Interviewer: The target is a DUF1488 family protein from a Hyphomicrobiales bacterium.

Its sequence is: MPLRRLKDMYLLQDGVRFLMVDDEGSTLICRVSHEALRDQADRLHFVATDDAIFEEYRELIEDIASEAFDAGGPLDHQGRILVTSEAMARATRSA

The starting minibinder is: QKKSKSKKQEKQLAKVKQYLSKLKRVIERLERDARKAKKKGDSAARSQLKTEIKKYIKMFIVIIRFASDDEDDEEEEEVEEIALKFLAALA

Computed backbone of the complex, before any changes:
Amino acid sequence: MPLRRLKDMYLLQDGVRFLMVDDEGSTLICRVSHEALRDQADRLHFVATDDAIFEEYRELIEDIASEAFDAGGPLDHQGRILVTSEAMARATRSA
Amino acid sequence: QKKSKSKKQEKQLAKVKQYLSKLKRVIERLERDARKAKKKGDSAARSQLKTEIKKYIKMFIVIIRFASDDEDDEEEEEVEEIALKFLAALA
């Protein structure tokens, strides 16, 4: 089931943390790692800050978070839904 | 670079704090409504309001954790204390 974006706000700390909501209205903390963002930029041959990469690929990252939620992982060490470099690579190949 | 990152982060934190203040006001309004329902003996309305309040408290807690630095156990204790204060107001 697809998660929904709660609000536009996000925080920078070793990547980007952001908020999503499931279909029961529960708020979830999601994270895309710095590594995932850097590898995405490298794959597409540009250099940008984490926030710029996140804003450009936010919809893709949120779709991956939805897939991770349905799969029950991966999670980071804090239990947040984690968007990994591997997941972004897979999604980019499918596109 | 540090100044540029800090400026964007400060804007985002301000949005988070603004949203937390909004949620706090919603919780307080719903608690007042629940007390009114209790005085009227309207147990169905009171029960629905308590369920709604707990939902907002859960959201409030998650957003506090979202805004906090990772791995701070003292913040976890503060979050639990805030939740207990809101729940105590329902008594």

Designer: Every structure here, and every gain, loss or tie, is computed rather than measured.

Interviewer: What is the verdict on the binder mutation E71K?

Designer: Neutral, by prediction. This loop glutamate hydrogen-bonds to the target's H77, while lysine rests against the target's Q78 instead. One peripheral contact replaces another, and we keep the starting design.

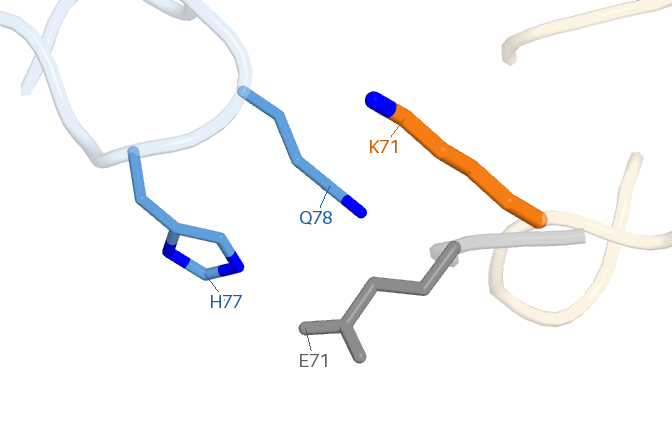
E71K near the target's H77 and Q78, with the old side chain gray, the new one orange and target residues blue. These views use one predicted model apiece and draw its polar contacts as dashes; some don't hold up in repeat predictions, and the text doesn't count them.

Interviewer: Is E71M better, worse or the same?

Designer: Better in the model, so it becomes the best design so far. The contacts don't explain why: methionine finds no lasting partner, and the binder's S68 loses its backbone hydrogen bond to the target's R17. Removing negative charge seems an incomplete explanation, since lysine does that too.

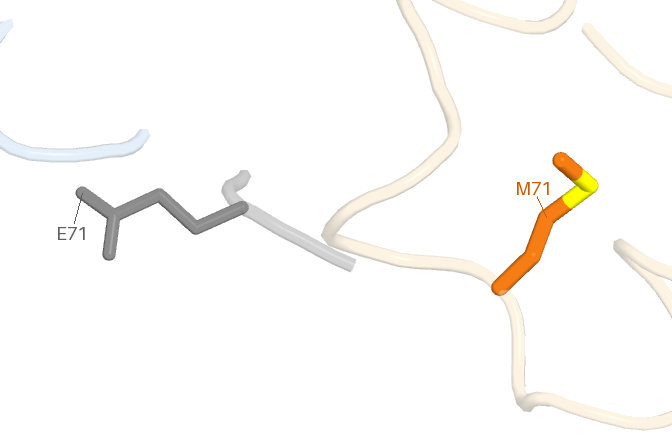
E71M, with the old binder laid onto the new pose and no target residue close enough to draw.

Interviewer: What should V62L do to target engagement?

Designer: Probably weaken it greatly, so valine stays. Both side chains sit on the binder's second helix against the target's strand residues T27 and I29. Leucine is also hydrophobic, but longer and branched farther from the backbone, so I infer that this spot needs a particular shape.

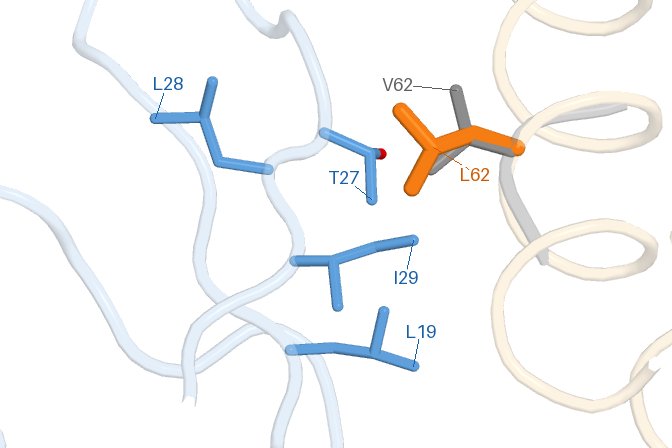
V62L beside the target's L19, T27, L28 and I29.

Interviewer: Does Q12S make the binder less effective?

Designer: Yes, it is predicted to, and we keep glutamine. From the first helix, Q12 hydrogen-bonds to the backbone of the target's Y10 and also lies against that residue. Serine preserves the bond but loses the packing, which suggests that the longer side chain contributes through its snug fit too.

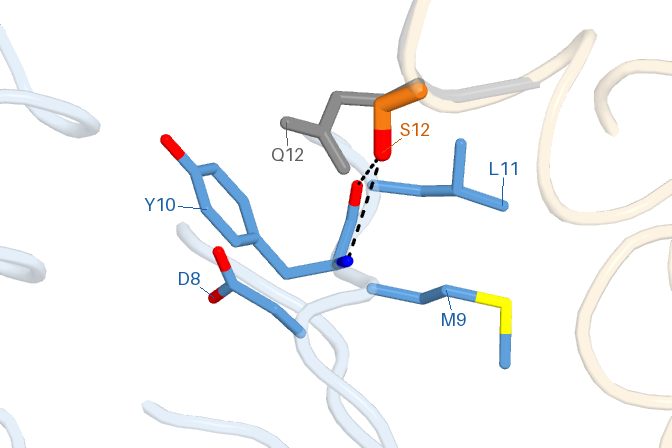
Q12S beside the target's D8, M9, Y10 and L11.

Interviewer: Your verdict on K15L?

Designer: Computed as neutral, and not carried forward. Lysine and leucine both lean on the target's M9 from the first helix, and the binder's D69 picks up a contact with the target's Q13. Lysine's hydrocarbon stem may already supply what the methionine needs.

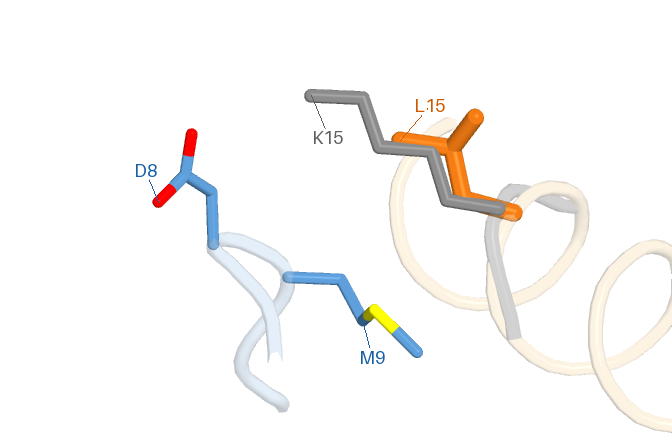
K15L beside the target's D8 and M9.

Interviewer: How does K5E+V62D+F66I compare with the best design so far?

Designer: Far worse in the prediction, which cannot place the binder reliably, so we drop it. The binder's K5 has no stable contact beforehand, but V62 covers the target's T27 and I29, and F66 nestles among its Y10, L11, R17, F18, L19 and I29. Putting a charge on that largely nonpolar surface and removing the aromatic ring could each hurt, but this candidate cannot separate the mutations.

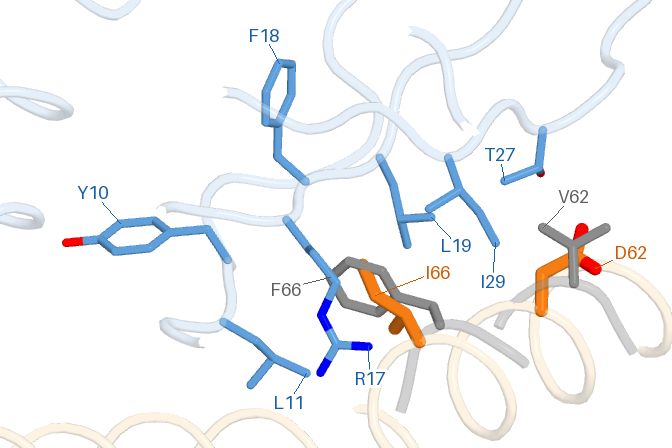
F66I and V62D with the target's Y10, L11, R17, F18, L19, T27 and I29.

Interviewer: What do you expect from Q9N?

Designer: Probably stronger engagement, making this the best design so far. Like glutamine, asparagine touches the target's L11 and L12 from the first helix and hydrogen-bonds to the L12 backbone. The binder's K8 gains contact with L12 and its D70 with L11, though K8 gives up a salt bridge to the target's E55. The shorter amide may let the binder settle closer to this loop.

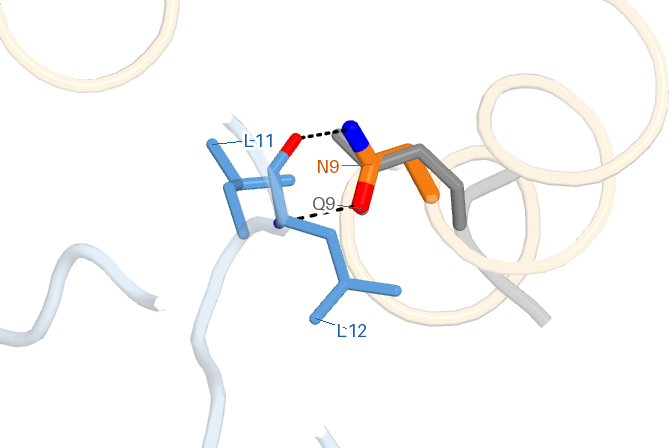
Q9N beside the target's L11 and L12.

Interviewer: Does A34F reduce the binder's effectiveness?

Designer: No, it is modelled as about equally effective, and alanine stays. Neither side chain engages the target from this part of the first helix, so the added ring has nothing there to grip.

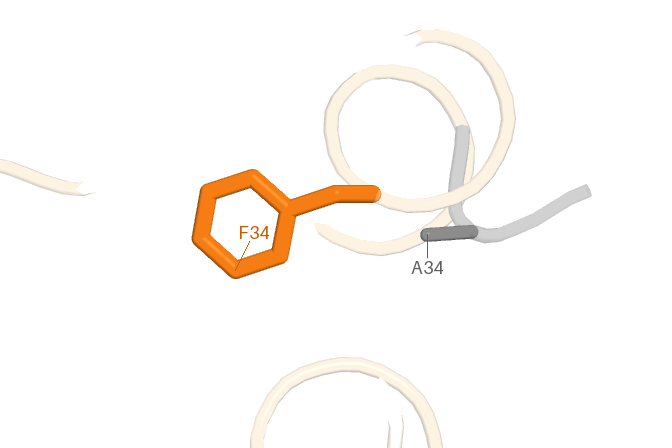
A34F, with no target residue near enough to be shown.

Interviewer: And the verdict on S4P+K8F+D69N?

Designer: A predicted tie, so none is kept. The binder's position 4 stays off the target. At position 8, phenylalanine gives up lysine's salt bridge to the target's D51, while still touching D51 and L12 and adding Y10. The binder's D69 hydrogen-bonds to the target's Q13, whereas asparagine only grazes it. New packing may offset lost polar bonds, though the individual effects are unknown.

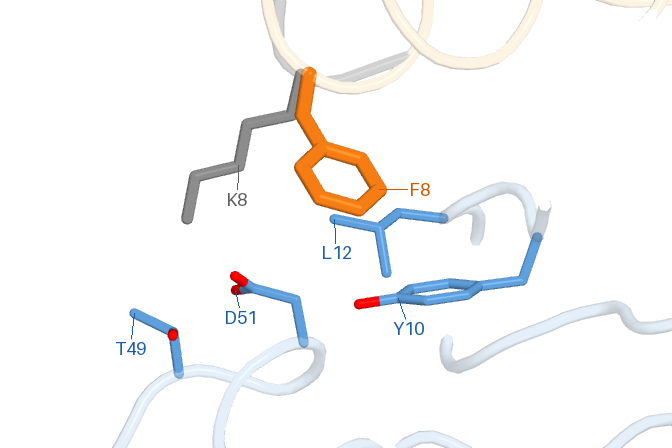
K8F among the target's Y10, L12, T49 and D51.

Interviewer: Is the K5Y candidate better, worse or the same?

Designer: About the same by computation, so lysine remains. In the best design so far, this loop lysine touches the target's L12. Tyrosine doesn't hold that contact, and the binder's K8 stops packing against the target's D51. Neither loss appears to cost much.

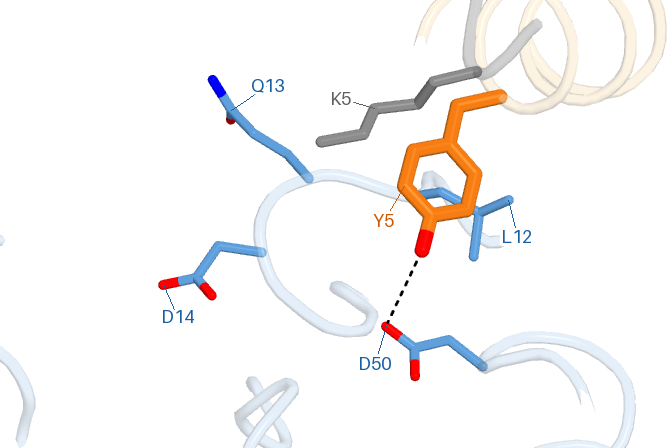
K5Y near the target's L12, Q13, D14 and D50.

Interviewer: What follows from K58Q+I63V+S68T?

Designer: Probably weaker engagement, and we leave it behind. All three lie in the second helix, where positions 58 and 68 have no persistent target contact before or after. Isoleucine at 63 brushes the target's L6 and L19, while valine brushes only L19. Lost hydrophobic reach might matter, as might threonine's poorer fit to a helix, but such faint contacts settle nothing.

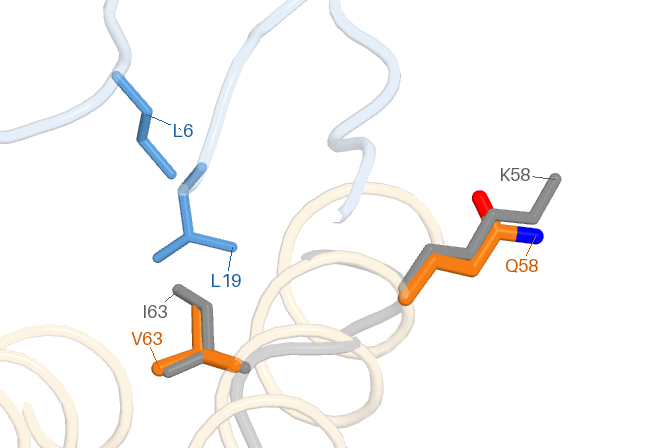
I63V and K58Q with the target's L6 and L19.

Interviewer: Is the binder less effective with K5R?

Designer: No, the estimate is about level, and we don't adopt it. Arginine keeps the positive charge but loses the touch on the target's L12. Together with the tyrosine result, that suggests this loop contact is dispensable.

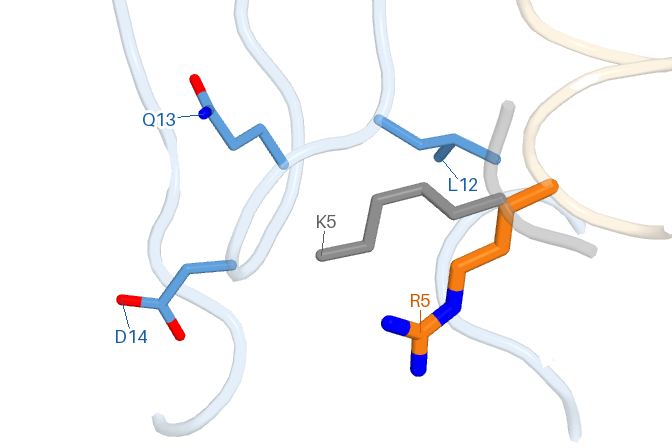
K5R near the target's L12, Q13 and D14.

Interviewer: What is the verdict on Q1N+K55N+M59R?

Designer: Predicted to be beneficial, so all three join the best design so far. The binder's position 1 stays clear of the target, and position 55 loses a faint contact with the target's E24. On the second helix, M59 only skims the target's G25 and T27. Arginine there hydrogen-bonds to the G25 backbone and to T27, and lies against the target's L6, while the binder's I63 now sits firmly on the target's L19. A long stem with hydrogen-bond donors at its tip suits this mixed surface, so R59 is the likeliest contributor, though no candidate isolates it.

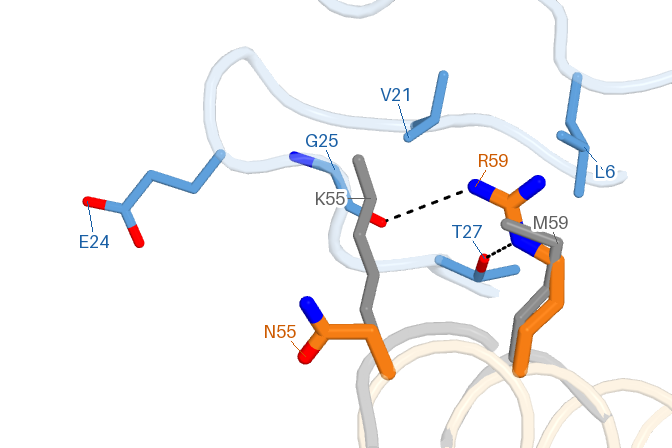
M59R and K55N with the target's L6, V21, E24, G25 and T27.

Interviewer: Does Y19F come out better, worse or the same?

Designer: Much the same in the model, so tyrosine stays. On the first helix it rests against the target's K7 and M9, while phenylalanine rests against L6 and K7. Either ring finds a seat on this loop, so the hydroxyl seems unnecessary.

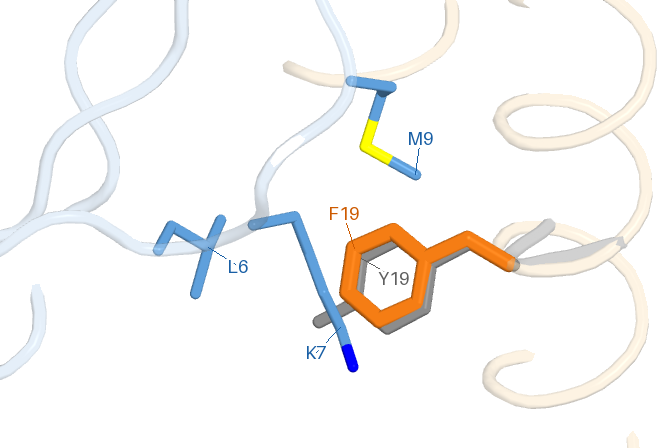
Y19F beside the target's L6, K7 and M9.

Interviewer: How should S6A affect engagement?

Designer: Probably no real change, and we retain serine. Neither residue makes a sustained target contact from the binder's opening loop, so removing the hydroxyl breaks no interface bond.

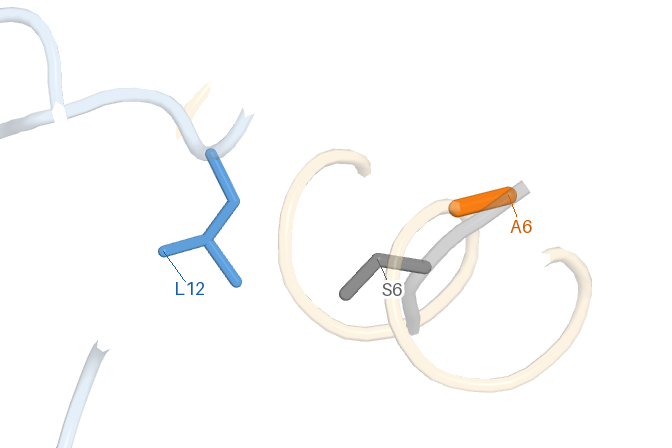
S6A with the target's L12.

Interviewer: Does K8R+V62A+F66W leave the binder less effective?

Designer: Yes, far less by prediction, and it is discarded. Arginine at 8 keeps the target's L12 but loses D51, salt bridge included. Alanine at 62 reaches the target's T27 but no longer I29. Tryptophan at 66 keeps phenylalanine's neighbors and adds the target's M9, yet loses the backbone hydrogen bond to its R17. The binder's I63 also comes away from the target's L19. A gap beside an oversized ring may unseat the second helix, but no single mutation can be blamed.

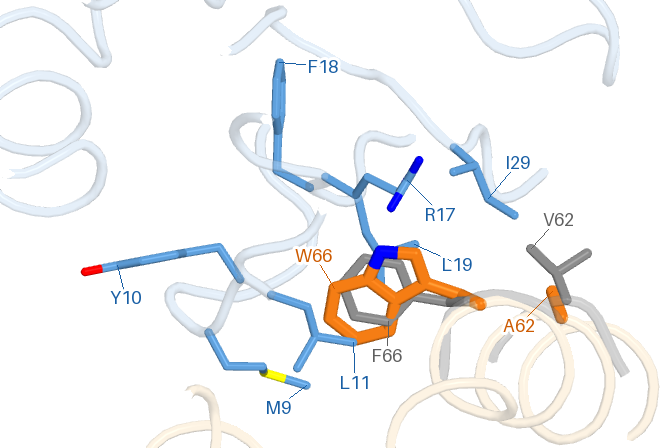
F66W and V62A with the target's M9, Y10, L11, R17, F18, L19 and I29.

Interviewer: Which design is best overall?

Designer: The one carrying Q1N+Q9N+K55N+M59R+E71M. It is predicted to be far better than the start, with a confidently modelled interface.

Its sequence is: NKKSKSKKNEKQLAKVKQYLSKLKRVIERLERDARKAKKKGDSAARSQLKTEIKNYIKRFIVIIRFASDDMDDEEEEEVEEIALKFLAALA

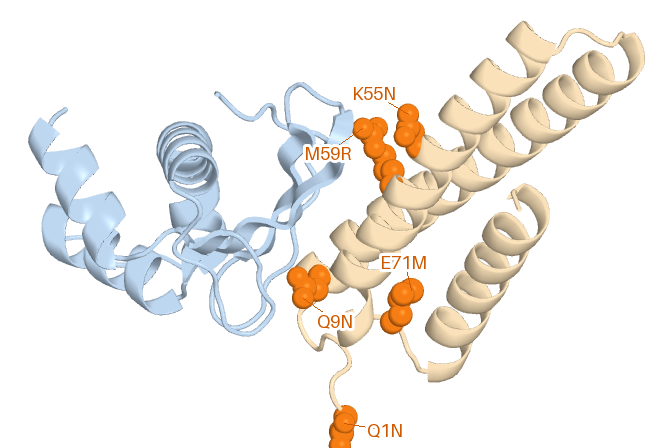
The whole final complex, with the target pale blue, the binder pale orange and side chains that differ from the start as orange spheres.

Interviewer: So what does this target want from a binder?

Designer: The predictions favor closely fitted nonpolar side chains over its strands. The binder's F66 fills the patch around the target's L11, F18, L19 and I29, with a backbone hydrogen bond to R17. Beside it, the binder's V62 covers T27 and I29, and its I63 covers L19. At the edges, the binder's R59 donates hydrogen bonds to the target's G25 and T27, and its D70 pairs with the target's R17.

Along the target's loop, they favor amides that both pack and bond to the backbone: the binder's N9 to L12, and its Q12 to Y10. The binder's K15, V16 and Y19 cover the target's M9, with leucine tolerated at 15 and phenylalanine at 19. Its K8 pairs with the target's D51, though that salt bridge may be replaceable.

Avoid shortening Q12 to serine or enlarging V62 to leucine. Be wary of any change at 62 or 66, since every candidate altering them is predicted to be far worse, although F66 never changes alone.